# A nanobody against the flagellar protein FliT

The binder covers a helical surface of FliT, a flagellar protein from Carnobacterium, where nonpolar side chains lie among polar and charged ones. It is a 123-residue nanobody, numbered sequentially rather than by an antibody scheme. All structures and changes in binding here are computed, not measured.

Target sequence: MTTDTEWAELRTNVLKNIMILMETWNGSPDEAVEIIAGNQENLDHLKAIEQKLSEDAAFQYTQAEKQLLTVIIPCQQQMMAAIRGEKLKLMNKMKQINQKNKVRDNYVSVERASVFIDKGV

Starting binder: QVQLVESGGGLVQAGGSLRLSCAASGSIGSINIWGWYRQAPGKERELVAAISSKGRIVYADSVKGRFTISRDNAKNTVYLQMNSLKPEDTAVYYCNFLQVTRTGGTNVVDDYWGKGTPVTVSS

Structure prediction before any mutation:
Amino acid sequence: MTTDTEWAELRTNVLKNIMILMETWNGSPDEAVEIIAGNQENLDHLKAIEQKLSEDAAFQYTQAEKQLLTVIIPCQQQMMAAIRGEKLKLMNKMKQINQKNKVRDNYVSVERASVFIDKGV
Amino acid sequence: QVQLVESGGGLVQAGGSLRLSCAASGSIGSINIWGWYRQAPGKERELVAAISSKGRIVYADSVKGRFTISRDNAKNTVYLQMNSLKPEDTAVYYCNFLQVTRTGGTNVVDDYWGKGTPVTVSS
């Protein structure tokens, strides 16, 4: 039967695997999506380990694990911020394209009429 | 493939110092984490310190302020400077090296371990 100490050692290793994959990030939004998806197996392992630990041990990280989390959590926040920034760029490009199409299509039936600009200015 | 060579263990009096070294050779990638673990008799192996290729450092609470992990990228070597040693630090110390490799179009973590080096701290 695996002890709480053995489960805690496995938890530390899973956190290290999460961190090293995040450290592959080159700063791009596309890679951030891939890294977050690639860490899903590690997150599933972490949940399984926490289900096996005693209630008190499962909710208390060691000091070393807390230090790993101080790296992991801000890195995840930075990756999510990059993804949100890319979404904003794409939304702005859509607005520019719709504005150009609206001016160009003054006399032409809009075959993309299912998508309208929701505001003018 | 990566090969690890450890050195620097031994017997020391309480209050003394030791420096452990571990050198990696072979296919060394740019994204990696060095670790030092230790295992005392009858206990599970625990993380003592880790340092990533981006310079992130982690210590176990029991060694913080006394041990210093460092790396020399030109030599592909990690060090553990152990100061103010206590009998409780007696253990086999293991070098660990993780790096990312690309297998089948995905990033995979490869894990390498040293043979271990005994450290004994006497009263």

Initially, the binder's CDR1 and CDR3 loops share the target's stretch from Lys16 to Thr24. CDR2 hydrogen-bonds to FliT's Glu23 and reaches across to its Gln67, Leu68 and Val71, while framework residues add further contacts. Each design mutates the running best, beginning with this starting binder.

Design 1. Lys54His, Val58Pro and Asn107Gly together presumably make the binder far inferior to the running best. Lys54 hydrogen-bonds to the backbone of the target's Glu23, Val58 rests on its Gln67 and Leu68, and Asn107 only grazes the surface. The variant has no reliable pose. Proline may distort the CDR2 strand, but the three mutations cannot be separated.

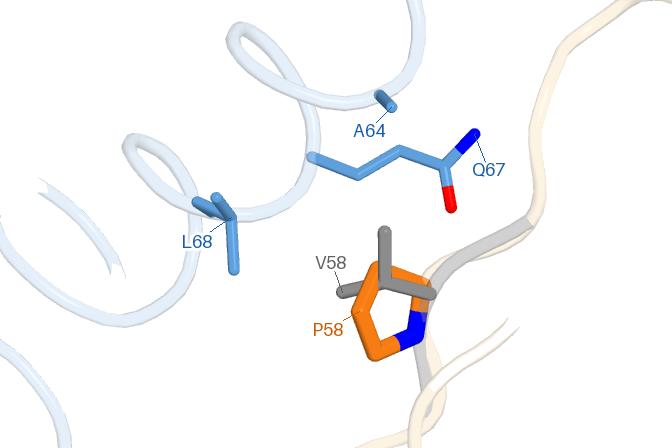
Val58Pro, with the variant laid onto the earlier pose, near the target's Ala64, Gln67 and Leu68 (old side chain gray, new one orange, target residues blue). Dashes in these pictures mark polar contacts in a single prediction; the text counts only contacts that most of the models share.

Design 2. The predicted effect of Ile33Thr on binding, judged against the running best, is a reduction. Ile33, in CDR1, lies against the target's Met19 and Ile20, and with threonine the model finds no convincing placement. A hydroxyl is probably a poor match for this nonpolar patch.

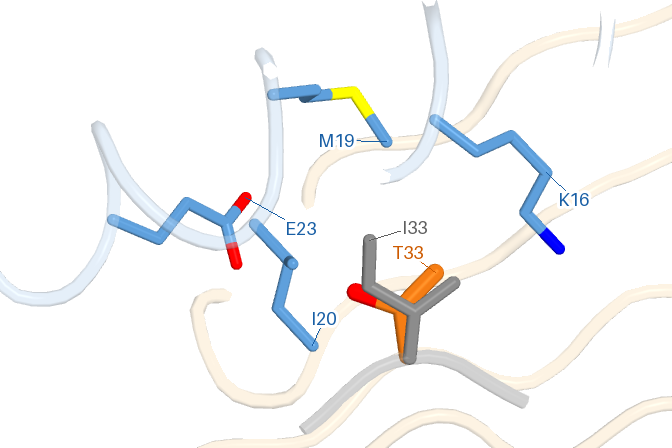
Ile33Thr near the target's Lys16, Met19, Ile20 and Glu23.

Design 3. With the running best as the baseline, Val58Ile, Asn107Leu and Val109Ile raise predicted affinity. Ile58 adds the target's Met19 and Ala64 to valine's contacts. In CDR3, Leu107 settles onto FliT's Leu21, and Ile109 adds its Asn17 to Ile20 and Leu21. The binder's Arg102 also gains a salt bridge to the target's Glu34. Fuller nonpolar packing plausibly helps, though no single mutation can take the credit. All three are carried forward.

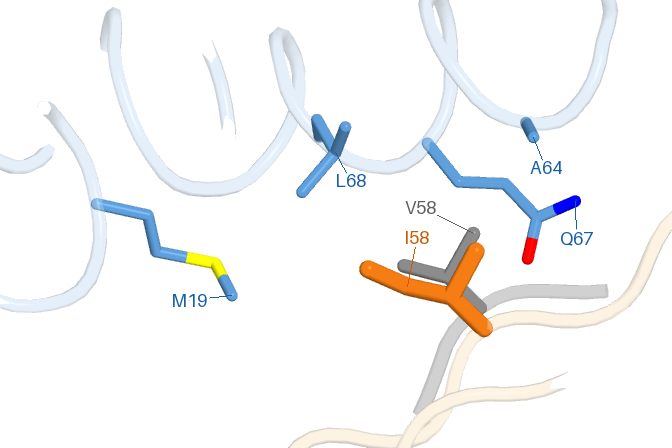
Val58Ile among the target's Met19, Ala64, Gln67 and Leu68.

Design 4. Upon Ile33Tyr, Ser52Asn and Ile109Leu, the complex is expected to form far less readily. Ile33 and Ile109 both touch the target's Ile20, and Ser52 in CDR2 hydrogen-bonds to its Glu23. The variant cannot be placed with confidence. Larger side chains at 33 and 52 may crowd the helix, but the cause is unresolved.

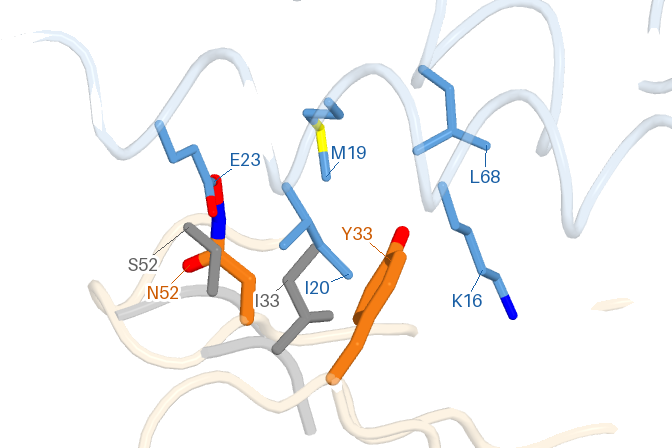
Ile33Tyr and Ser52Asn near the target's Met19, Ile20 and Glu23.

Design 5. The variant with Ile31Val, Tyr59Thr, Leu98Phe and Ile109Leu is likely to bind much less avidly than the running best. The pose shifts. Although Phe98 adds the target's Asn17, Val31 loses its Thr24 and Leu109 loses its Ile20 and Leu21. Position 59 gives up a backbone hydrogen bond to FliT's Gln67, and the binder's Tyr37 loses its bonds to FliT's Asn13 and Lys16. The cost may be spread over several mutations.

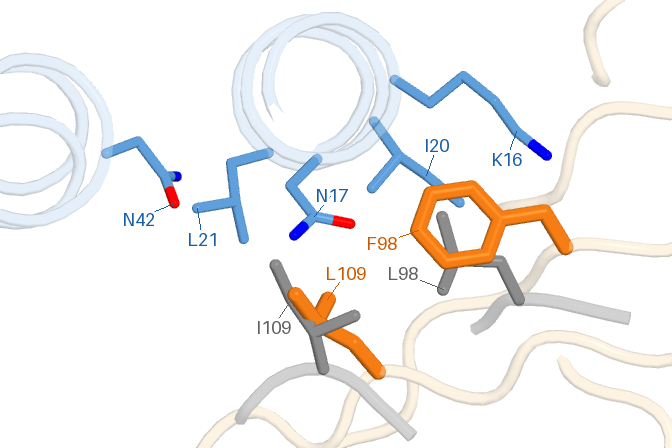
Ile109Leu and Leu98Phe near the target's Lys16, Asn17, Ile20 and Leu21.

Design 6. Leu98Gln is computed to be favorable for binding. Leucine at this CDR3 position lies against the target's Lys16 and Ile20, whereas glutamine hydrogen-bonds to its Lys16 and Asn17. An amide seems better suited to this polar border of the nonpolar patch. The binder's Ile31 also gains FliT's Ile20 and Leu107 its Ile35, though Ile33 lets go of its Met19. This becomes the running best.

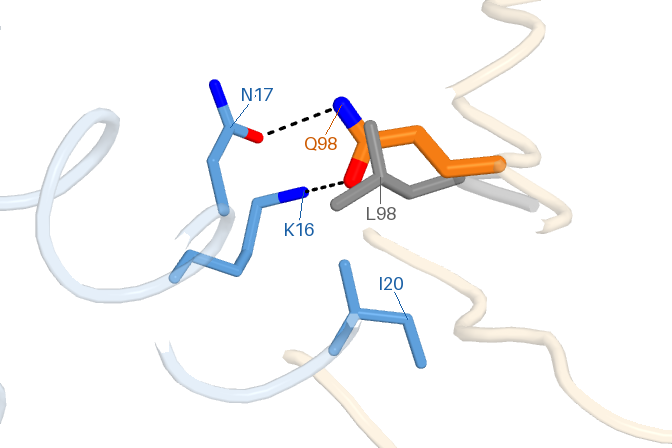
Leu98Gln beside the target's Lys16, Asn17 and Ile20.

Design 7. Ser52Pro presumably leaves the binder far inferior to the running best. Serine hydrogen-bonds to the target's Glu23, and the proline variant has no dependable pose. Proline removes the hydroxyl and constrains the CDR2 backbone, and either could be responsible.

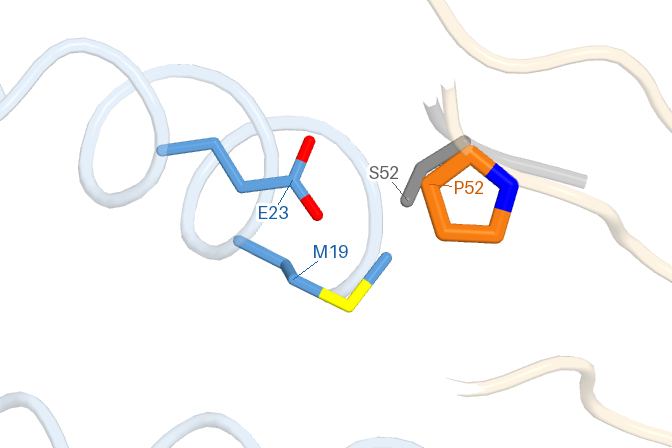
Ser52Pro near the target's Met19 and Glu23.

Design 8. The modelled effect of Arg102Thr is a large reduction in binding. Arginine in CDR3 forms the salt bridge with the target's Glu34, while threonine, short and neutral, makes no lasting contact. The binder's Tyr37 also stops packing against FliT's Asn13. The charge pair appears to anchor the loop.

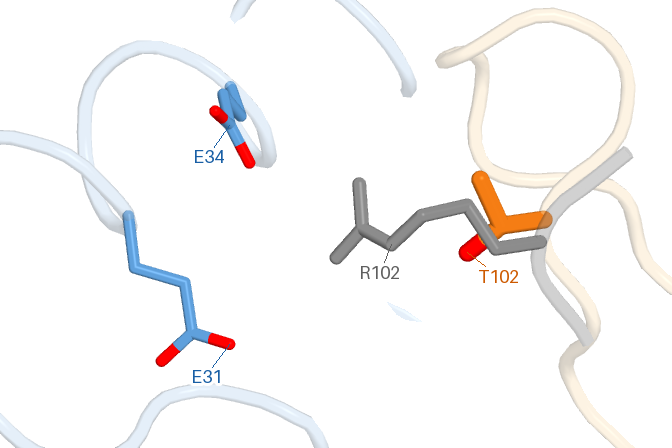
Arg102Thr near the target's Glu31 and Glu34.

Design 9. Ile109Leu by itself sharply lowers predicted affinity from the baseline of the running best. Isoleucine fits against the target's Asn17, Ile20 and Leu21, but leucine ends up merely brushing its Gly38, Glu41 and Asn42. The two are isomers, so shape, perhaps branching at the beta carbon, seems to matter. This mutation may also explain much of the loss in designs 4 and 5.

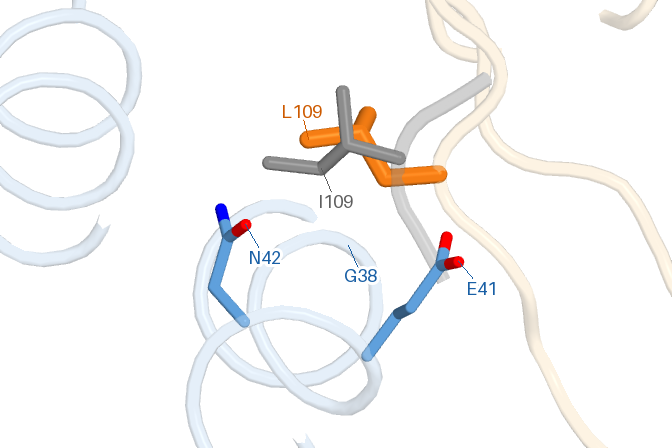
Ile109Leu, with the old binder laid onto the new pose, near the target's Gly38, Glu41 and Asn42.

Design 10. With Gly29Ser, Arg56Ile, Thr103Arg and Thr106Arg, the complex is predicted to form more readily. In CDR2, Ile56 keeps arginine's contact with the target's Val71 and adds its Met19, a natural setting for a nonpolar side chain. Arg106 just reaches FliT's Glu41, while positions 29 and 103 make no persistent contact before or after. The binder's Tyr59 loses its backbone bond to the target's Gln67. Ile56 offers the most visible explanation, but it is not tested alone. All four mutations are kept.

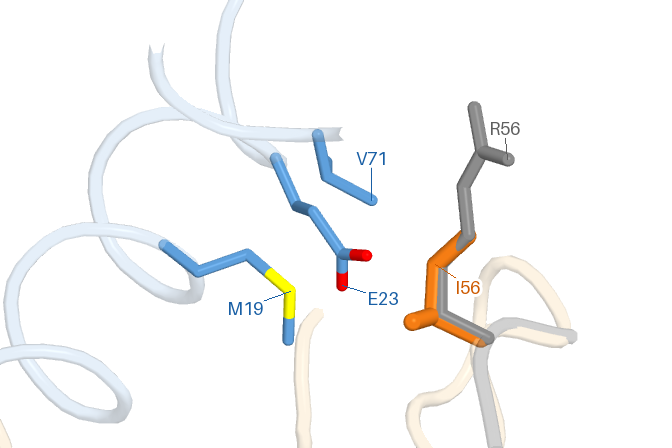
Arg56Ile near the target's Met19, Glu23 and Val71.

Design 11. The Thr101Val variant is likely to bind about as well as the running best. Neither side chain holds a target contact from this CDR3 position. The binder's Tyr59 regains its bond to FliT's Gln67 without evident benefit, and Thr101 stays.

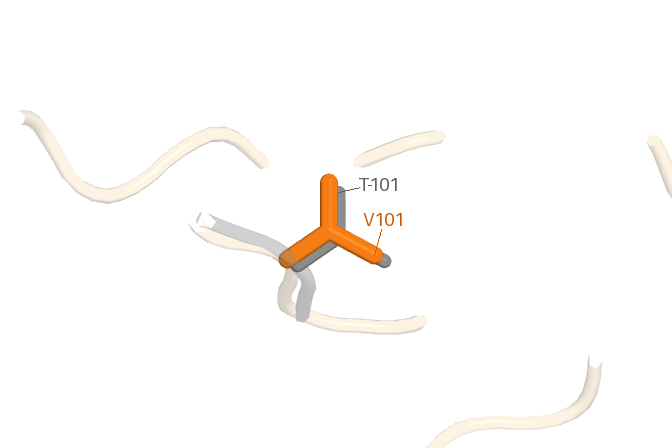
Thr101Val, with no target residue close enough to draw.

Design 12. Ser52Trp, Ile57Leu, Tyr59Asn and Gln98Pro are computed to be strongly unfavorable for binding. No credible pose emerges. Ile57 and Tyr59 only skim the target, but Ser52 bonds to its Glu23 and Gln98 to its Lys16 and Asn17. Replacing both hydrogen-bonding residues, one with a bulky ring and one with proline, is the likeliest cause.

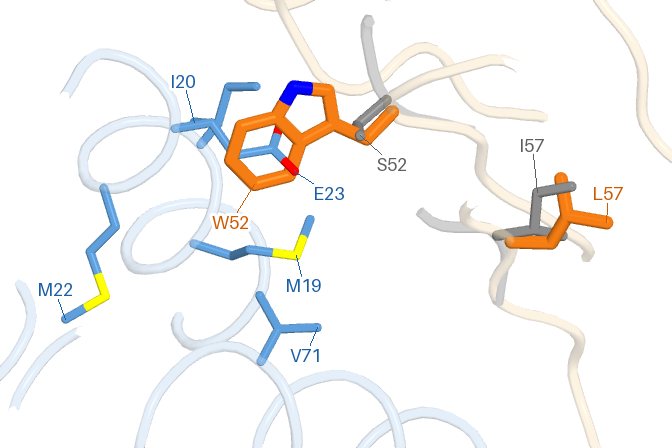
Ser52Trp and Ile57Leu, with the variant laid onto the earlier pose, near the target's Met19, Ile20, Met22, Glu23 and Val71.

Design 13. Arg102Tyr presumably makes a far poorer binder than the running best. Like threonine, tyrosine loses the salt bridge to the target's Glu34 and finds no stable replacement, and the binder's Leu107 leaves that glutamate too. A large neutral side chain fails as a small one does, which points to the positive charge.

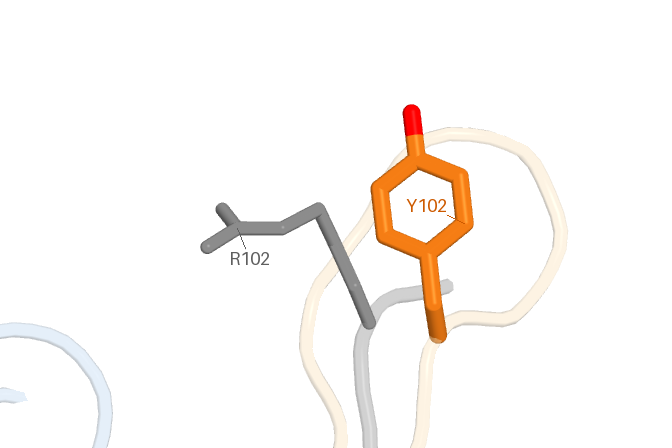
Arg102Tyr, with the old binder laid onto the new pose and no target residue close enough to draw.

Design 14. The expected effect of Asn96Tyr is a large drop in binding. Asn96, at the base of CDR3, by now only grazes the target's Lys16. Tyrosine instead meets FliT's Met94 and Ile97, outside the original site, and the binder's Ile31, Tyr37 and Leu107 each lose a contact. The ring probably does not fit the original interface.

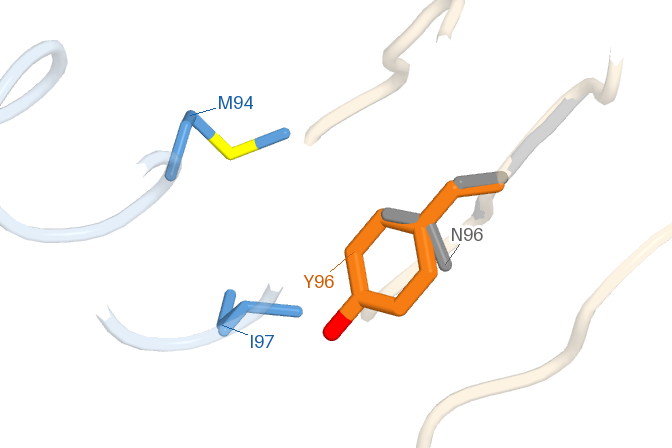
Asn96Tyr, with the old binder laid onto the new pose, near the target's Met94 and Ile97.

Design 15. Relative to the running best, Ile31Leu, Ile56Leu, Tyr59His and Ile109Asn lower predicted affinity. Leu56 keeps the same partners, and His59 makes the backbone bond to the target's Gln67. Asn109 hydrogen-bonds to FliT's Asn42 and the backbone of its Asn17, but both it and Leu31 lose its Ile20. The new polar contacts apparently do not repay the lost packing, though no mutation is isolated.

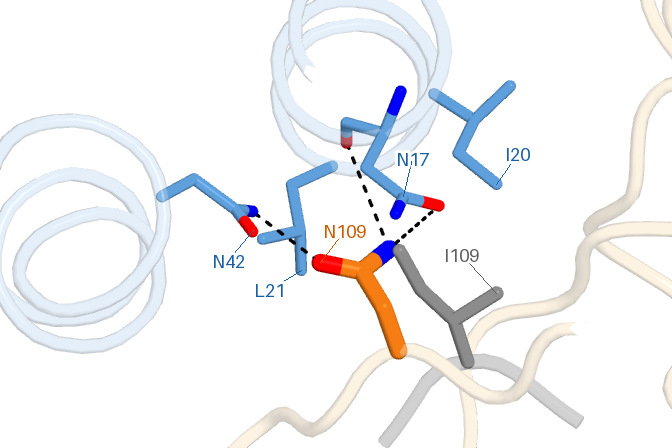
Ile109Asn near the target's Asn17, Ile20, Leu21 and Asn42.

Design 16. Upon Ile33Ala, Trp34Met and Lys54Arg, the complex is predicted to form about as readily as before. Ala33 retains the target's Ile20 but not its Lys16, position 34 has no regular contact either way, and Arg54 adds a hydrogen bond to the backbone of FliT's Glu23. The binder's Ile31 loses its packing while framework residues gain contacts, so the changes may cancel. The running best is unchanged.

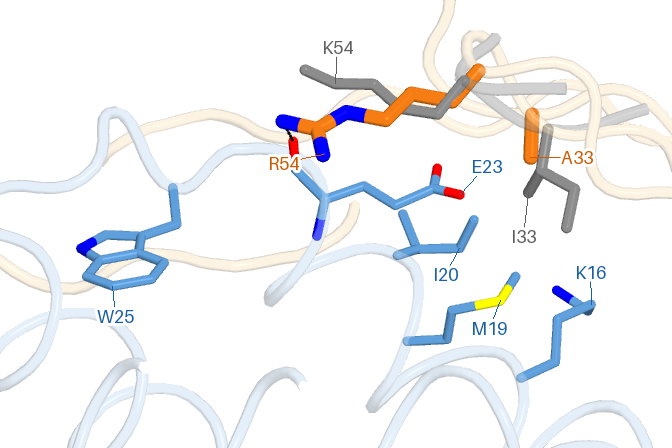
Ile33Ala and Lys54Arg near the target's Lys16, Met19, Ile20 and Glu23.

Design 17. The Ile31His variant is likely to bind about as avidly as the running best. Isoleucine touches the target's Ile20, Glu23 and Thr24, and histidine only its Thr24. The contacts do not explain why this costs so little, but the position appears tolerant. Ile31 is retained.

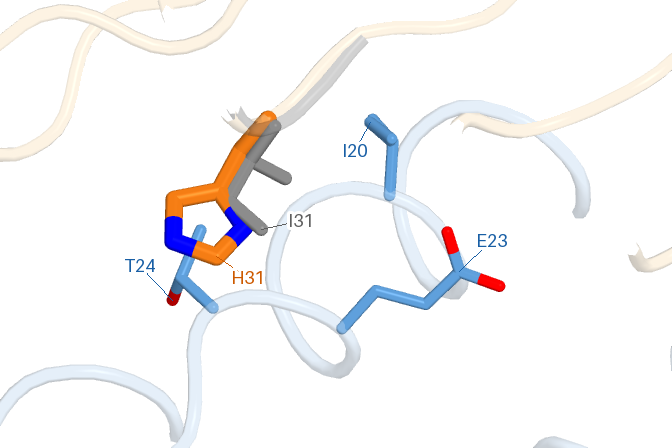
Ile31His near the target's Ile20, Glu23 and Thr24.

The best overall is design 10, which carries Gly29Ser, Arg56Ile, Val58Ile, Leu98Gln, Thr103Arg, Thr106Arg, Asn107Leu and Val109Ile. It is predicted to bind far better than the starting binder, with a confidently modelled interface.

Final binder: QVQLVESGGGLVQAGGSLRLSCAASGSISSINIWGWYRQAPGKERELVAAISSKGIIIYADSVKGRFTISRDNAKNTVYLQMNSLKPEDTAVYYCNFQQVTRRGGRLVIDDYWGKGTPVTVSS

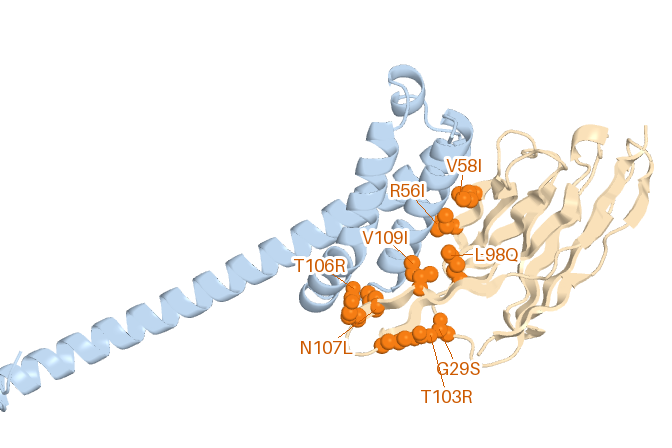
The whole final complex, with the target pale blue, the binder pale orange and the side chains that differ from the start as orange spheres.

For this surface, the predictions favor aliphatic packing bordered by well-placed polar groups. The binder's Ile109 and Val100 cover the target's Ile20 and Leu21, with Leu107 on its Ile35. In CDR2, Ile56 covers FliT's Met19 and Val71, and Ile58 its Ala64, Gln67 and Leu68, although the gains at 56, 58 and 107 come only in combination. Around this core, the models favor glutamine at 98 for the target's Lys16 and Asn17, arginine at 102 for its Glu34, and serine at 52 for its Glu23.

The predictions argue against leucine at 109, a neutral residue at 102, proline at 52, a bulky ring at 96 and threonine at 33, where alanine passes alongside other mutations. Positions 31 and 101 look more forgiving, and the backbone bond from position 59 seems dispensable.